# Editing a nanobody against disease resistance protein RPM1

The target is disease resistance protein RPM1 from Vigna, possibly a single domain of it.

Target sequence: MDSLKGALGGNPCLRSLWIGKMDAECFPNEGLLPLSLTSLAISHCRNLKELDYKGLHQLSSLKTLSLCLCSNLQCLPEEGLPKSVSYLEIGECPLLKERCQKEGGKDWKKIAHIVTVKIW

Starting nanobody sequence: QVQLVESGGGLVQAGGSLRLSCAASRSNIIVFVMGWYRQAPGKQRELVADIDYGGSADYADSVKGRFTIARDNAKNTAYLQMNSLKPEDTAVYYCNAFLYFGGFRLLWGQGTQVTVSS

Co-folded model of the target and the binder:
């Protein structure tokens, strides 16, 4: 089942969204996700290489971001994540885990301010 | 707490069949994705098959046509039917699930040995 159907179904009050097993290499397109979203989980997206800042930037209510088993996800956006994000989990994303290491990780500066960061 | 309970592994001769089972320890939750990865000694863990709650399944090329994944959403249980087994299928098979329980969570089982003798 396409995990985007619920998010795109015209429900402007949708707060939590799981995106899984998606084939796209870049996600989310600008304007795709509802602005009311507070929690986003992306899992099992093996072809996903990049997160698109333009699609994330507008999510001013987003508090929680979870990225799991996205084995080809290479880095966080150059512009960082929405300022509202206070919980970030990165699980079983080996390329991104390397980028987000506190010692020498090129993306550490993009997440160092986040209240809760779990990388595993 | 939610745990994954695995069963069904063992020793089998080439050409034989095994059926793996993986159940989430709670039945009143939505498990978005369930599946199996496998790891042979000295190799990286690799996808075998996974299936979302709507029934959409993906398979590694090496197992297509031989393995079938299915799930029973009422029991939050997935099944991997492994037919026409080959010695190269020998590995520890780890059940995996992505679900919501006090937050989004990725869980792994403890692993089930499958050994295929020639």
């Amino acid at each position: 089942m396409d995990s985007l159907k619920g998010a795109l179904g015209g429900n402007p009050c949708l707060r939590s969204l799981w995106i899984g097993k998606m084939d796209a290499e870049c996600f989310p397109n600008e304007g795709l996700l509802p602005l009311s979203l507070t929690s986003l989980a992306i899992s099992h997206c093996r072809n996903l290489k990049e997160l698109d800042y333009k699609g994330l930037h507008q999510l001013s209510s987003l508090k929680t971001l979870s990225l799991c088993l996205c084995s080809n996800l290479q880095c966080l956006p150059e512009e960082g994540l929405p300022k509202s994000v206070s919980y970030l989990e990165i699980g079983e994303c080996p390329l991104l885990k390397e980028r987000c290491q506190k010692e020498g990780g090129k993306d550490w500066k993009k997440i160092a301010h986040i209240v809760t960061v779990k990388i595993w | 707490q939610v745990q994954l309970v695995e069963s069904g592994g063992g020793l089998v001769q080439a050409g034989g069949s095994l059926r793996l089972s993986c159940a989430a320890s709670r039945s009143n939750i939505i498990v978005f994705v369930m599946g199996w990865y496998r790891q042979a000694p000295g190799k990286q863990r690799e996808l075998v098959a996974d299936i979302d709650y709507g029934g959409s399944a993906d398979y590694a090329d090496s197992v297509k046509g031989r393995f079938t994944i299915a799930r029973d959403n009422a029991k939050n249980t997935a099944y991997l039917q492994m037919n026409s087994l080959k010695p190269e299928d020998t590995a520890v098979y780890y059940c995996n699930a992505f679900l919501y329980f006090g937050g989004f969570r990725l869980l792994w089982g403890q692993g089930t040995q499958v050994t295929v003798s020639s």

All structures and binding effects described here come from computation, and none has been measured.

## Around target H44, K21 and R46

Round 1 changes N to Q at position 96 of the binder, counting sequentially along the chain. This CDR3 asparagine forms a hydrogen bond with target H44. The edit is predicted to be neutral, and the starting sequence remains the working design. Q96 keeps the hydrogen bond, while binder W108 loses its packing against target L69. The longer amide seems to do the same job with no added advantage.

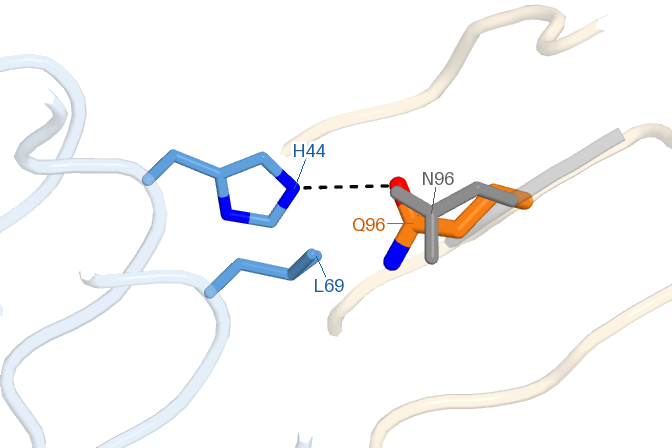
N to Q at position 96, with the old side chain in gray, the new one in orange, and target H44 and L69 in blue. The close-ups each come from a single predicted structure, whose polar contacts are dashed; only those that persist from model to model count as bonds in the text.

Round 2 changes S to K at position 56, in CDR2, where the serine only grazes target M1 and K21. Computed binding goes up, and K56 joins the working design. The lysine rests against target K21, donates a hydrogen bond to its backbone and forms a salt bridge with target D23. Its length and positive charge probably let it use an acidic partner that serine cannot reach.

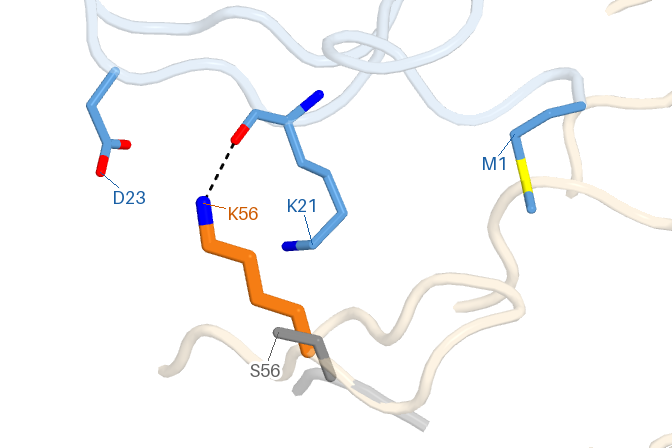
S to K at position 56, with target M1, K21 and D23.

In round 3 the edit is D to Q at position 58, a CDR2 aspartate that forms salt bridges with target K21 and R46. It is predicted to be strongly deleterious and is dropped. Q58 lies against R46 and hydrogen-bonds to it, but has no charge to pair with, and binder D50 also loses its salt bridge to R46. A neutral hydrogen bond appears to be a poor substitute for an acid at this basic patch.

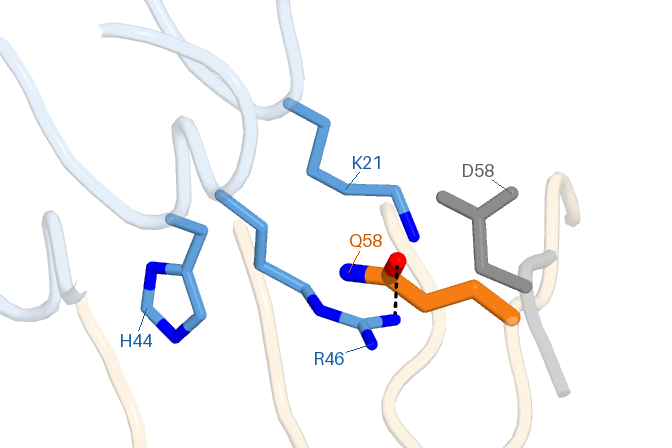
D to Q at position 58, with target K21, H44 and R46.

Round 4 replaces the same salt-bridging aspartate, changing D to G at position 58. Computed binding goes down sharply, so D58 stays. Glycine makes only a glancing contact with target K21. It may also loosen the backbone, but the lost charge is the simplest explanation that covers both glycine and glutamine.

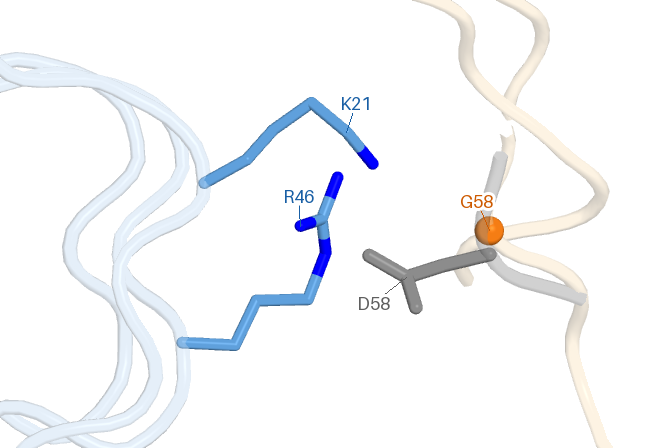
D to G at position 58, with target K21 and R46.

Round 5 changes D to S at position 52, another CDR2 aspartate, which sits against target K21. Computed binding is essentially unchanged, and the working design keeps D52. Serine preserves that contact, although packing is lost between binder D50 and target K21, and between binder L106 and target C68. D52 forms no salt bridge in the model, which may be why its charge is dispensable.

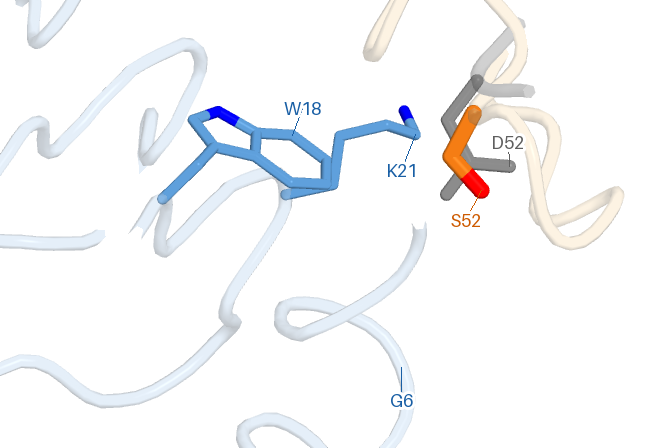
D to S at position 52, with target G6, W18 and K21.

Round 6 changes D to H at position 50. This CDR2 aspartate lies against target K21 and pairs its charge with K21 and R46. The predicted effect is strongly deleterious, and the edit is discarded. The nanobody adopts a different pose, in which H50 contacts target C13 and L14 and hydrogen-bonds to the C13 backbone. A bulkier, largely uncharged ring probably cannot hold the basic patch as the aspartate does.

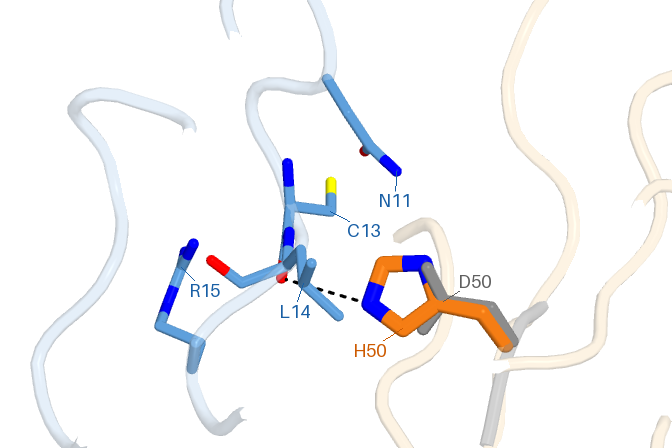
D to H at position 50, with the old binder overlaid on the new pose near target N11, C13, L14 and R15.

Round 7 returns to the aspartate that rests on target K21 without a salt bridge, changing D to E at position 52. Computed binding goes down, and D52 is retained. E52 still touches K21, but binder K56 loses its hydrogen bond to the K21 backbone and its salt bridge with target D23. Since the charge is unchanged and the smaller serine is tolerated, the likely problem is extra length that disturbs a neighbor.

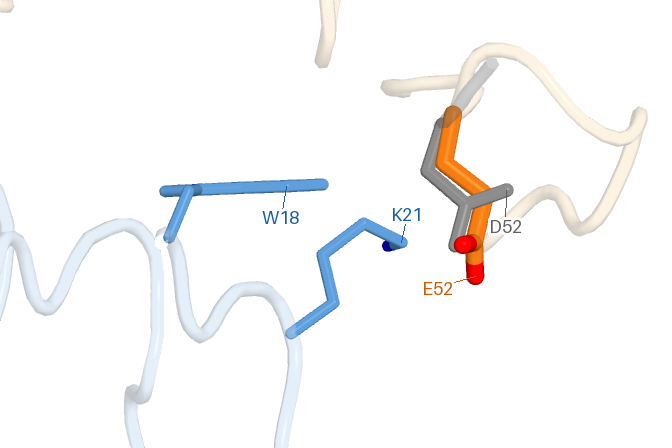
D to E at position 52, with target W18 and K21.

In round 8 the edit is Y to I at position 53, a CDR2 residue with no persistent contact with the target. It is predicted to be beneficial and is carried forward. The isoleucine has no stable partner on the target either, so the contacts do not explain the gain.

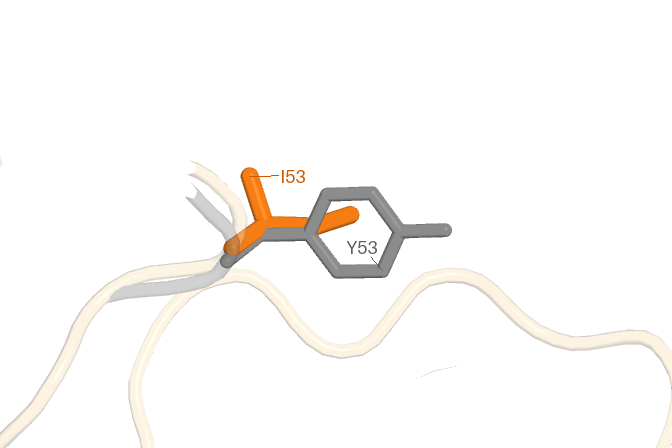
Y to I at position 53, with no target residue near enough to show.

Round 9 changes D to N at position 50, replacing the aspartate that bridges to target K21 and R46. Computed binding goes down steeply, and the working design keeps D50. Asparagine still packs against K21 and forms a hydrogen bond with it, but the salt bridges are gone. Because the two side chains are almost the same size and shape, this comparison points to negative charge as the property that matters.

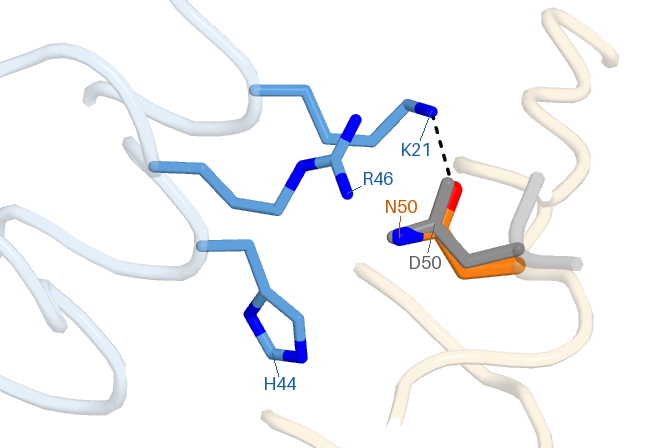
D to N at position 50, with target K21, H44 and R46.

## CDR1 and the surface around target W18

Round 10 combines V to F at position 33, D to Q at position 50 and A to W at position 57. In CDR1, V33 nestles against target W18, K21 and H44. Binder D50 pairs with target K21 and R46, and binder A57 only brushes K21. The set is predicted to be strongly deleterious, and none of it is kept. The variant cannot be placed reliably on the target. Lost charge and added bulk are both plausible causes, but this round cannot separate them.

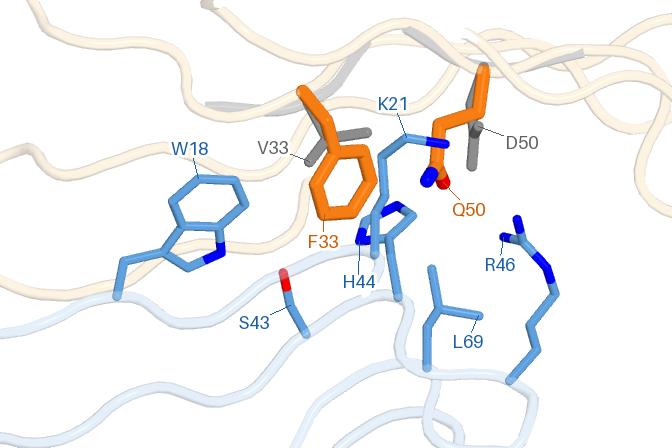
V to F at position 33 and D to Q at position 50, overlaid on the earlier pose near target W18, K21, H44 and R46.

Round 11 changes F to Q at position 32, a CDR1 phenylalanine lying against target W18. Computed binding goes down by a large margin, so F32 stays. Glutamine still touches W18, but target E92 loses its packing with binder L106 and its hydrogen bond with binder W108. A flexible polar amide is probably a poorer partner for the tryptophan ring, and the effect seems to spread to other parts of the interface.

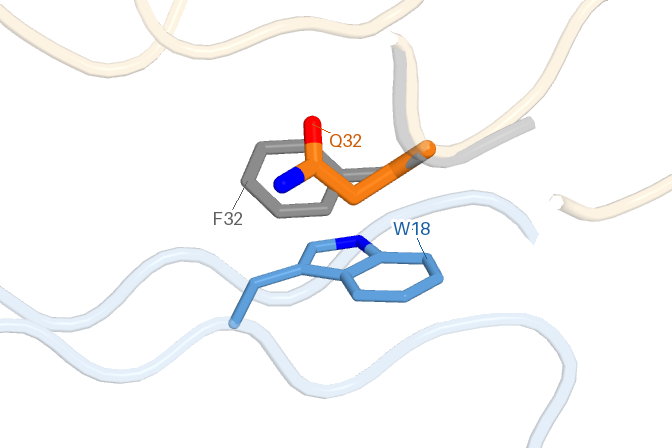
F to Q at position 32, with target W18.

Round 12 edits the same partner of target W18, changing F to L at position 32. This is predicted to be deleterious, though less so than glutamine, and is not adopted. Leucine maintains the W18 contact, and binder F98 gains one with target H44. Meanwhile, packing lapses between binder D50 and target K21, and between binder W108 and target L69. The series suggests that hydrophobicity helps at position 32 and that a flat aromatic ring helps more.

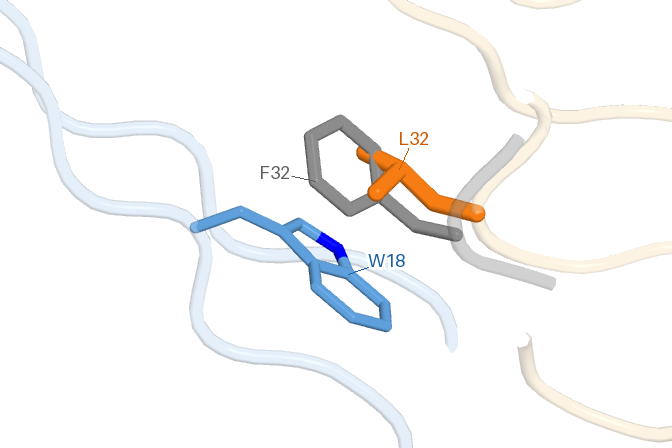
F to L at position 32, with target W18.

Round 13 brings together V to N at position 33, K to Y at position 56 and F to W at position 98. Binder V33 touches target W18, K21 and H44, and binder K56 engages target K21 and D23. F98, in CDR3, covers target W18, A41, S43 and C68. Computed binding goes down sharply, leaving the working design as it is. No dependable pose emerges from which to read new contacts. Polarity at 33, lost charge at 56 or crowding at 98 could each contribute.

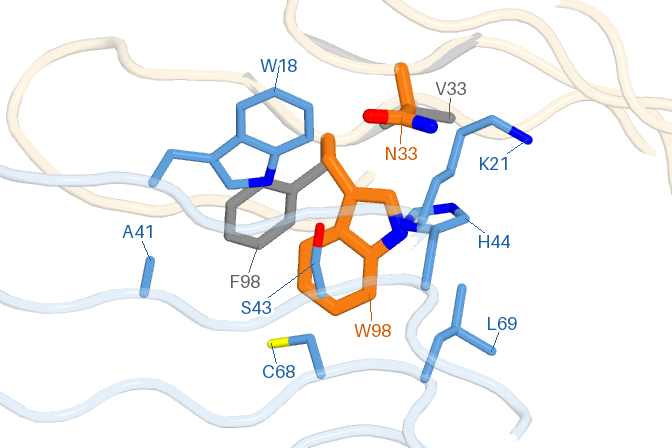
F to W at position 98 and V to N at position 33, overlaid on the earlier pose near target W18, K21, A41, S43, H44 and C68.

In round 14 the edit is I to A at position 29, a CDR1 residue that makes no consistent contact with the target. Computed binding goes up, and A29 enters the working design. Alanine likewise makes no lasting contact. An effect on the shape of the loop is possible, but the contacts offer no explanation.

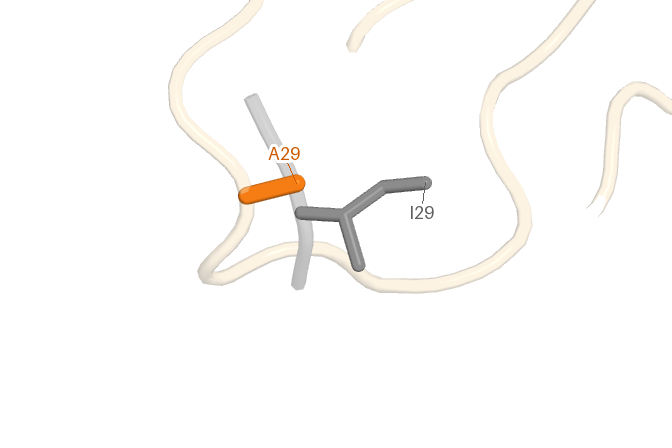
I to A at position 29, with no target residue within drawing range.

Round 15 changes N to D at position 28, the adjacent residue, which also lacks a regular partner on the target. The predicted effect is neutral, and the working design retains N28. The aspartate finds no stable partner for its charge, which may be why little changes. Elsewhere, binder F104 picks up a contact with target L17 without an evident benefit.

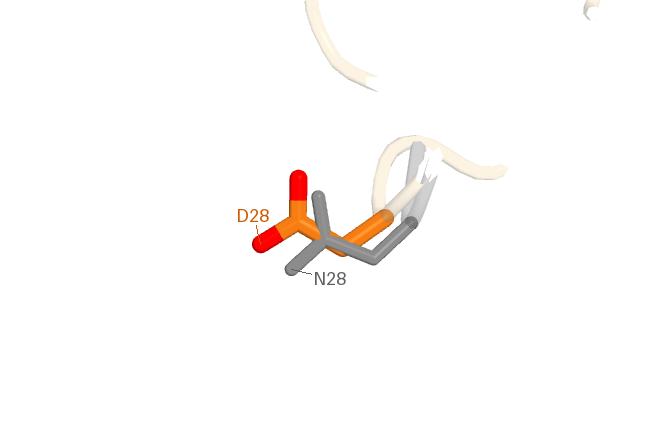
N to D at position 28, with no target residue near enough to show.

Round 16 makes a single edit, V to F at position 33, where the valine sits among target W18, K21 and H44. It is predicted to be strongly deleterious, and V33 stays. The model gives no trustworthy placement of the nanobody, probably because a phenyl ring is too large for the space valine fills. This edit could have been enough to cause the loss in round 10, though that does not make the other edits there harmless.

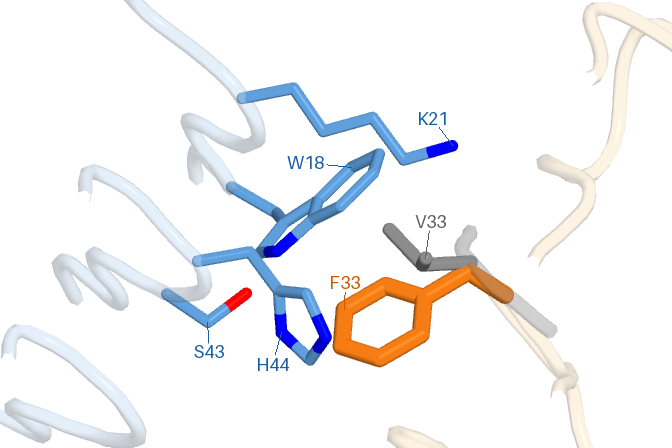
V to F at position 33, with target W18, K21, S43 and H44.

## The loop margins and the CDR3 contacts

Round 17 combines N to D at position 28, A to I at position 57 and F to Y at position 101, one edit in each CDR. None of the old residues is in sustained contact with the target in the working design. The combination is predicted to be beneficial, and all three edits are carried forward. I57 lightly brushes target K21, while D28 and Y101 make no lasting contact, so the interface gives little explanation. The edit at 28 is neutral alone, but the gain cannot be assigned to either of the others individually.

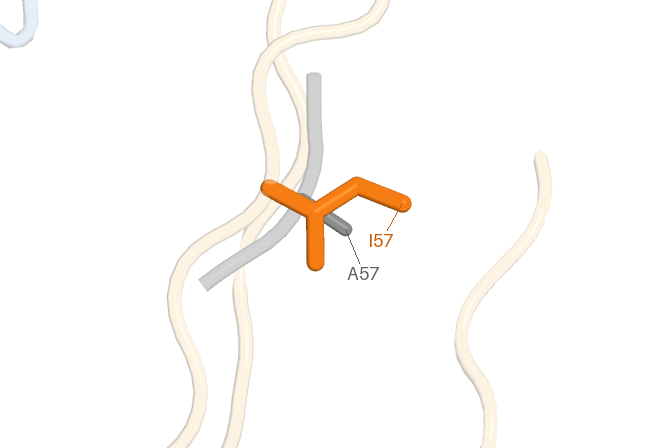
A to I at position 57, with no target residue close enough to draw.

Round 18 changes K to W at position 56. The lysine lies along target K21, hydrogen-bonds to its backbone and pairs with target D23. Computed binding goes down, and K56 is kept. Tryptophan retains only the packing against K21. As with the original serine, the missing salt bridge and hydrogen bond probably account for the difference, and a larger surface does not appear to compensate.

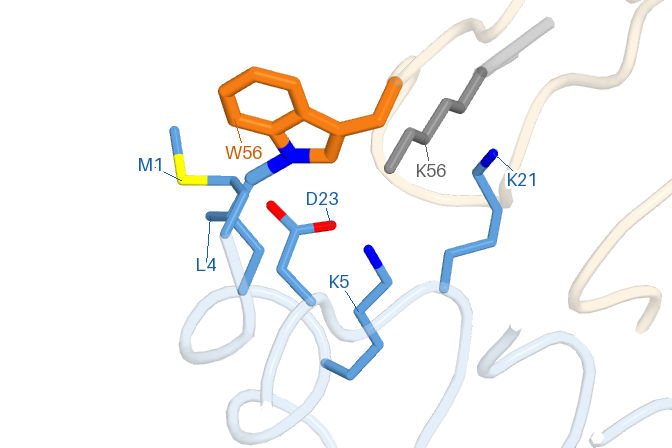
K to W at position 56, with target M1, L4, K5, K21 and D23.

Round 19 combines D to V at position 52, F to N at position 98 and F to Q at position 104. Binder D52 now rests on target W18 and K21. In CDR3, F98 covers target W18, A41, S43 and C68, and F104 meets target S16, W18 and A41. Together the edits are predicted to be strongly deleterious, and they are discarded. The modelled pose is too uncertain to interpret. Replacing aromatic rings with polar amides plausibly strips away packing around W18, although no single edit can be blamed.

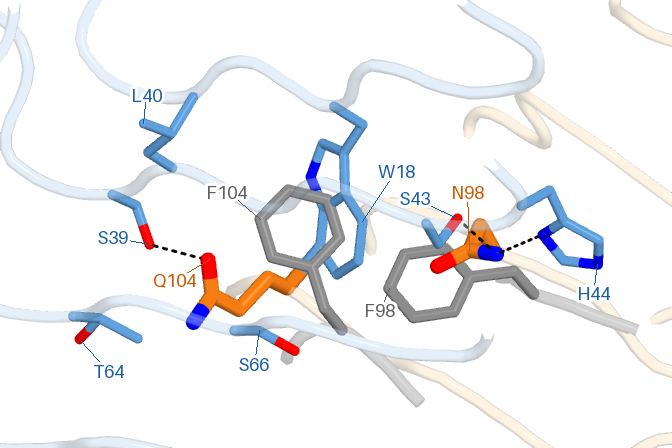
F to Q at position 104 and F to N at position 98, with target residues including W18, S39, S43 and H44.

## The interface as a whole

The best design overall is the working design from round 17, whose computed binding is far better than that of the starting nanobody. It carries N to D at position 28, I to A at position 29, Y to I at position 53, S to K at position 56, A to I at position 57 and F to Y at position 101.

Final sequence: QVQLVESGGGLVQAGGSLRLSCAASRSDAIVFVMGWYRQAPGKQRELVADIDIGGKIDYADSVKGRFTIARDNAKNTAYLQMNSLKPEDTAVYYCNAFLYYGGFRLLWGQGTQVTVSS

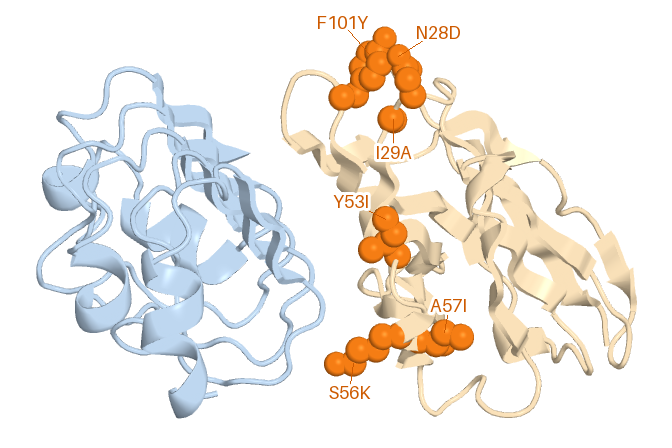
The final complex, with the target in pale blue, the binder in pale orange and the side chains that differ from the start as orange spheres.

The predictions favor a binder whose CDR2 complements the target's charges. That means aspartates at positions 50 and 58 facing target K21 and R46, and a lysine at 56 reaching target D23 and the K21 backbone. Position 52 appears to need a short side chain more than a charge.

Around target W18, they favor an aromatic ring at binder position 32 and a compact valine at 33. Binder F98 and F104 extend this packing and seem worth preserving, although they are only ever changed alongside other edits. Either asparagine or glutamine at 96 supplies the hydrogen bond to target H44. In the final model, binder Y37, R45, L47, L106 and W108 complete the interface around target R46, C68, L69, E92 and W120, but their preferences are untested.

The predictions argue against neutralizing position 50 or 58, lengthening 52, putting a large ring at 33, or giving up the ring at 32 or the lysine at 56. They leave more room at loop positions with little direct contact, where alanine at 29 and isoleucine at 53 each raise computed binding for reasons the contacts do not reveal.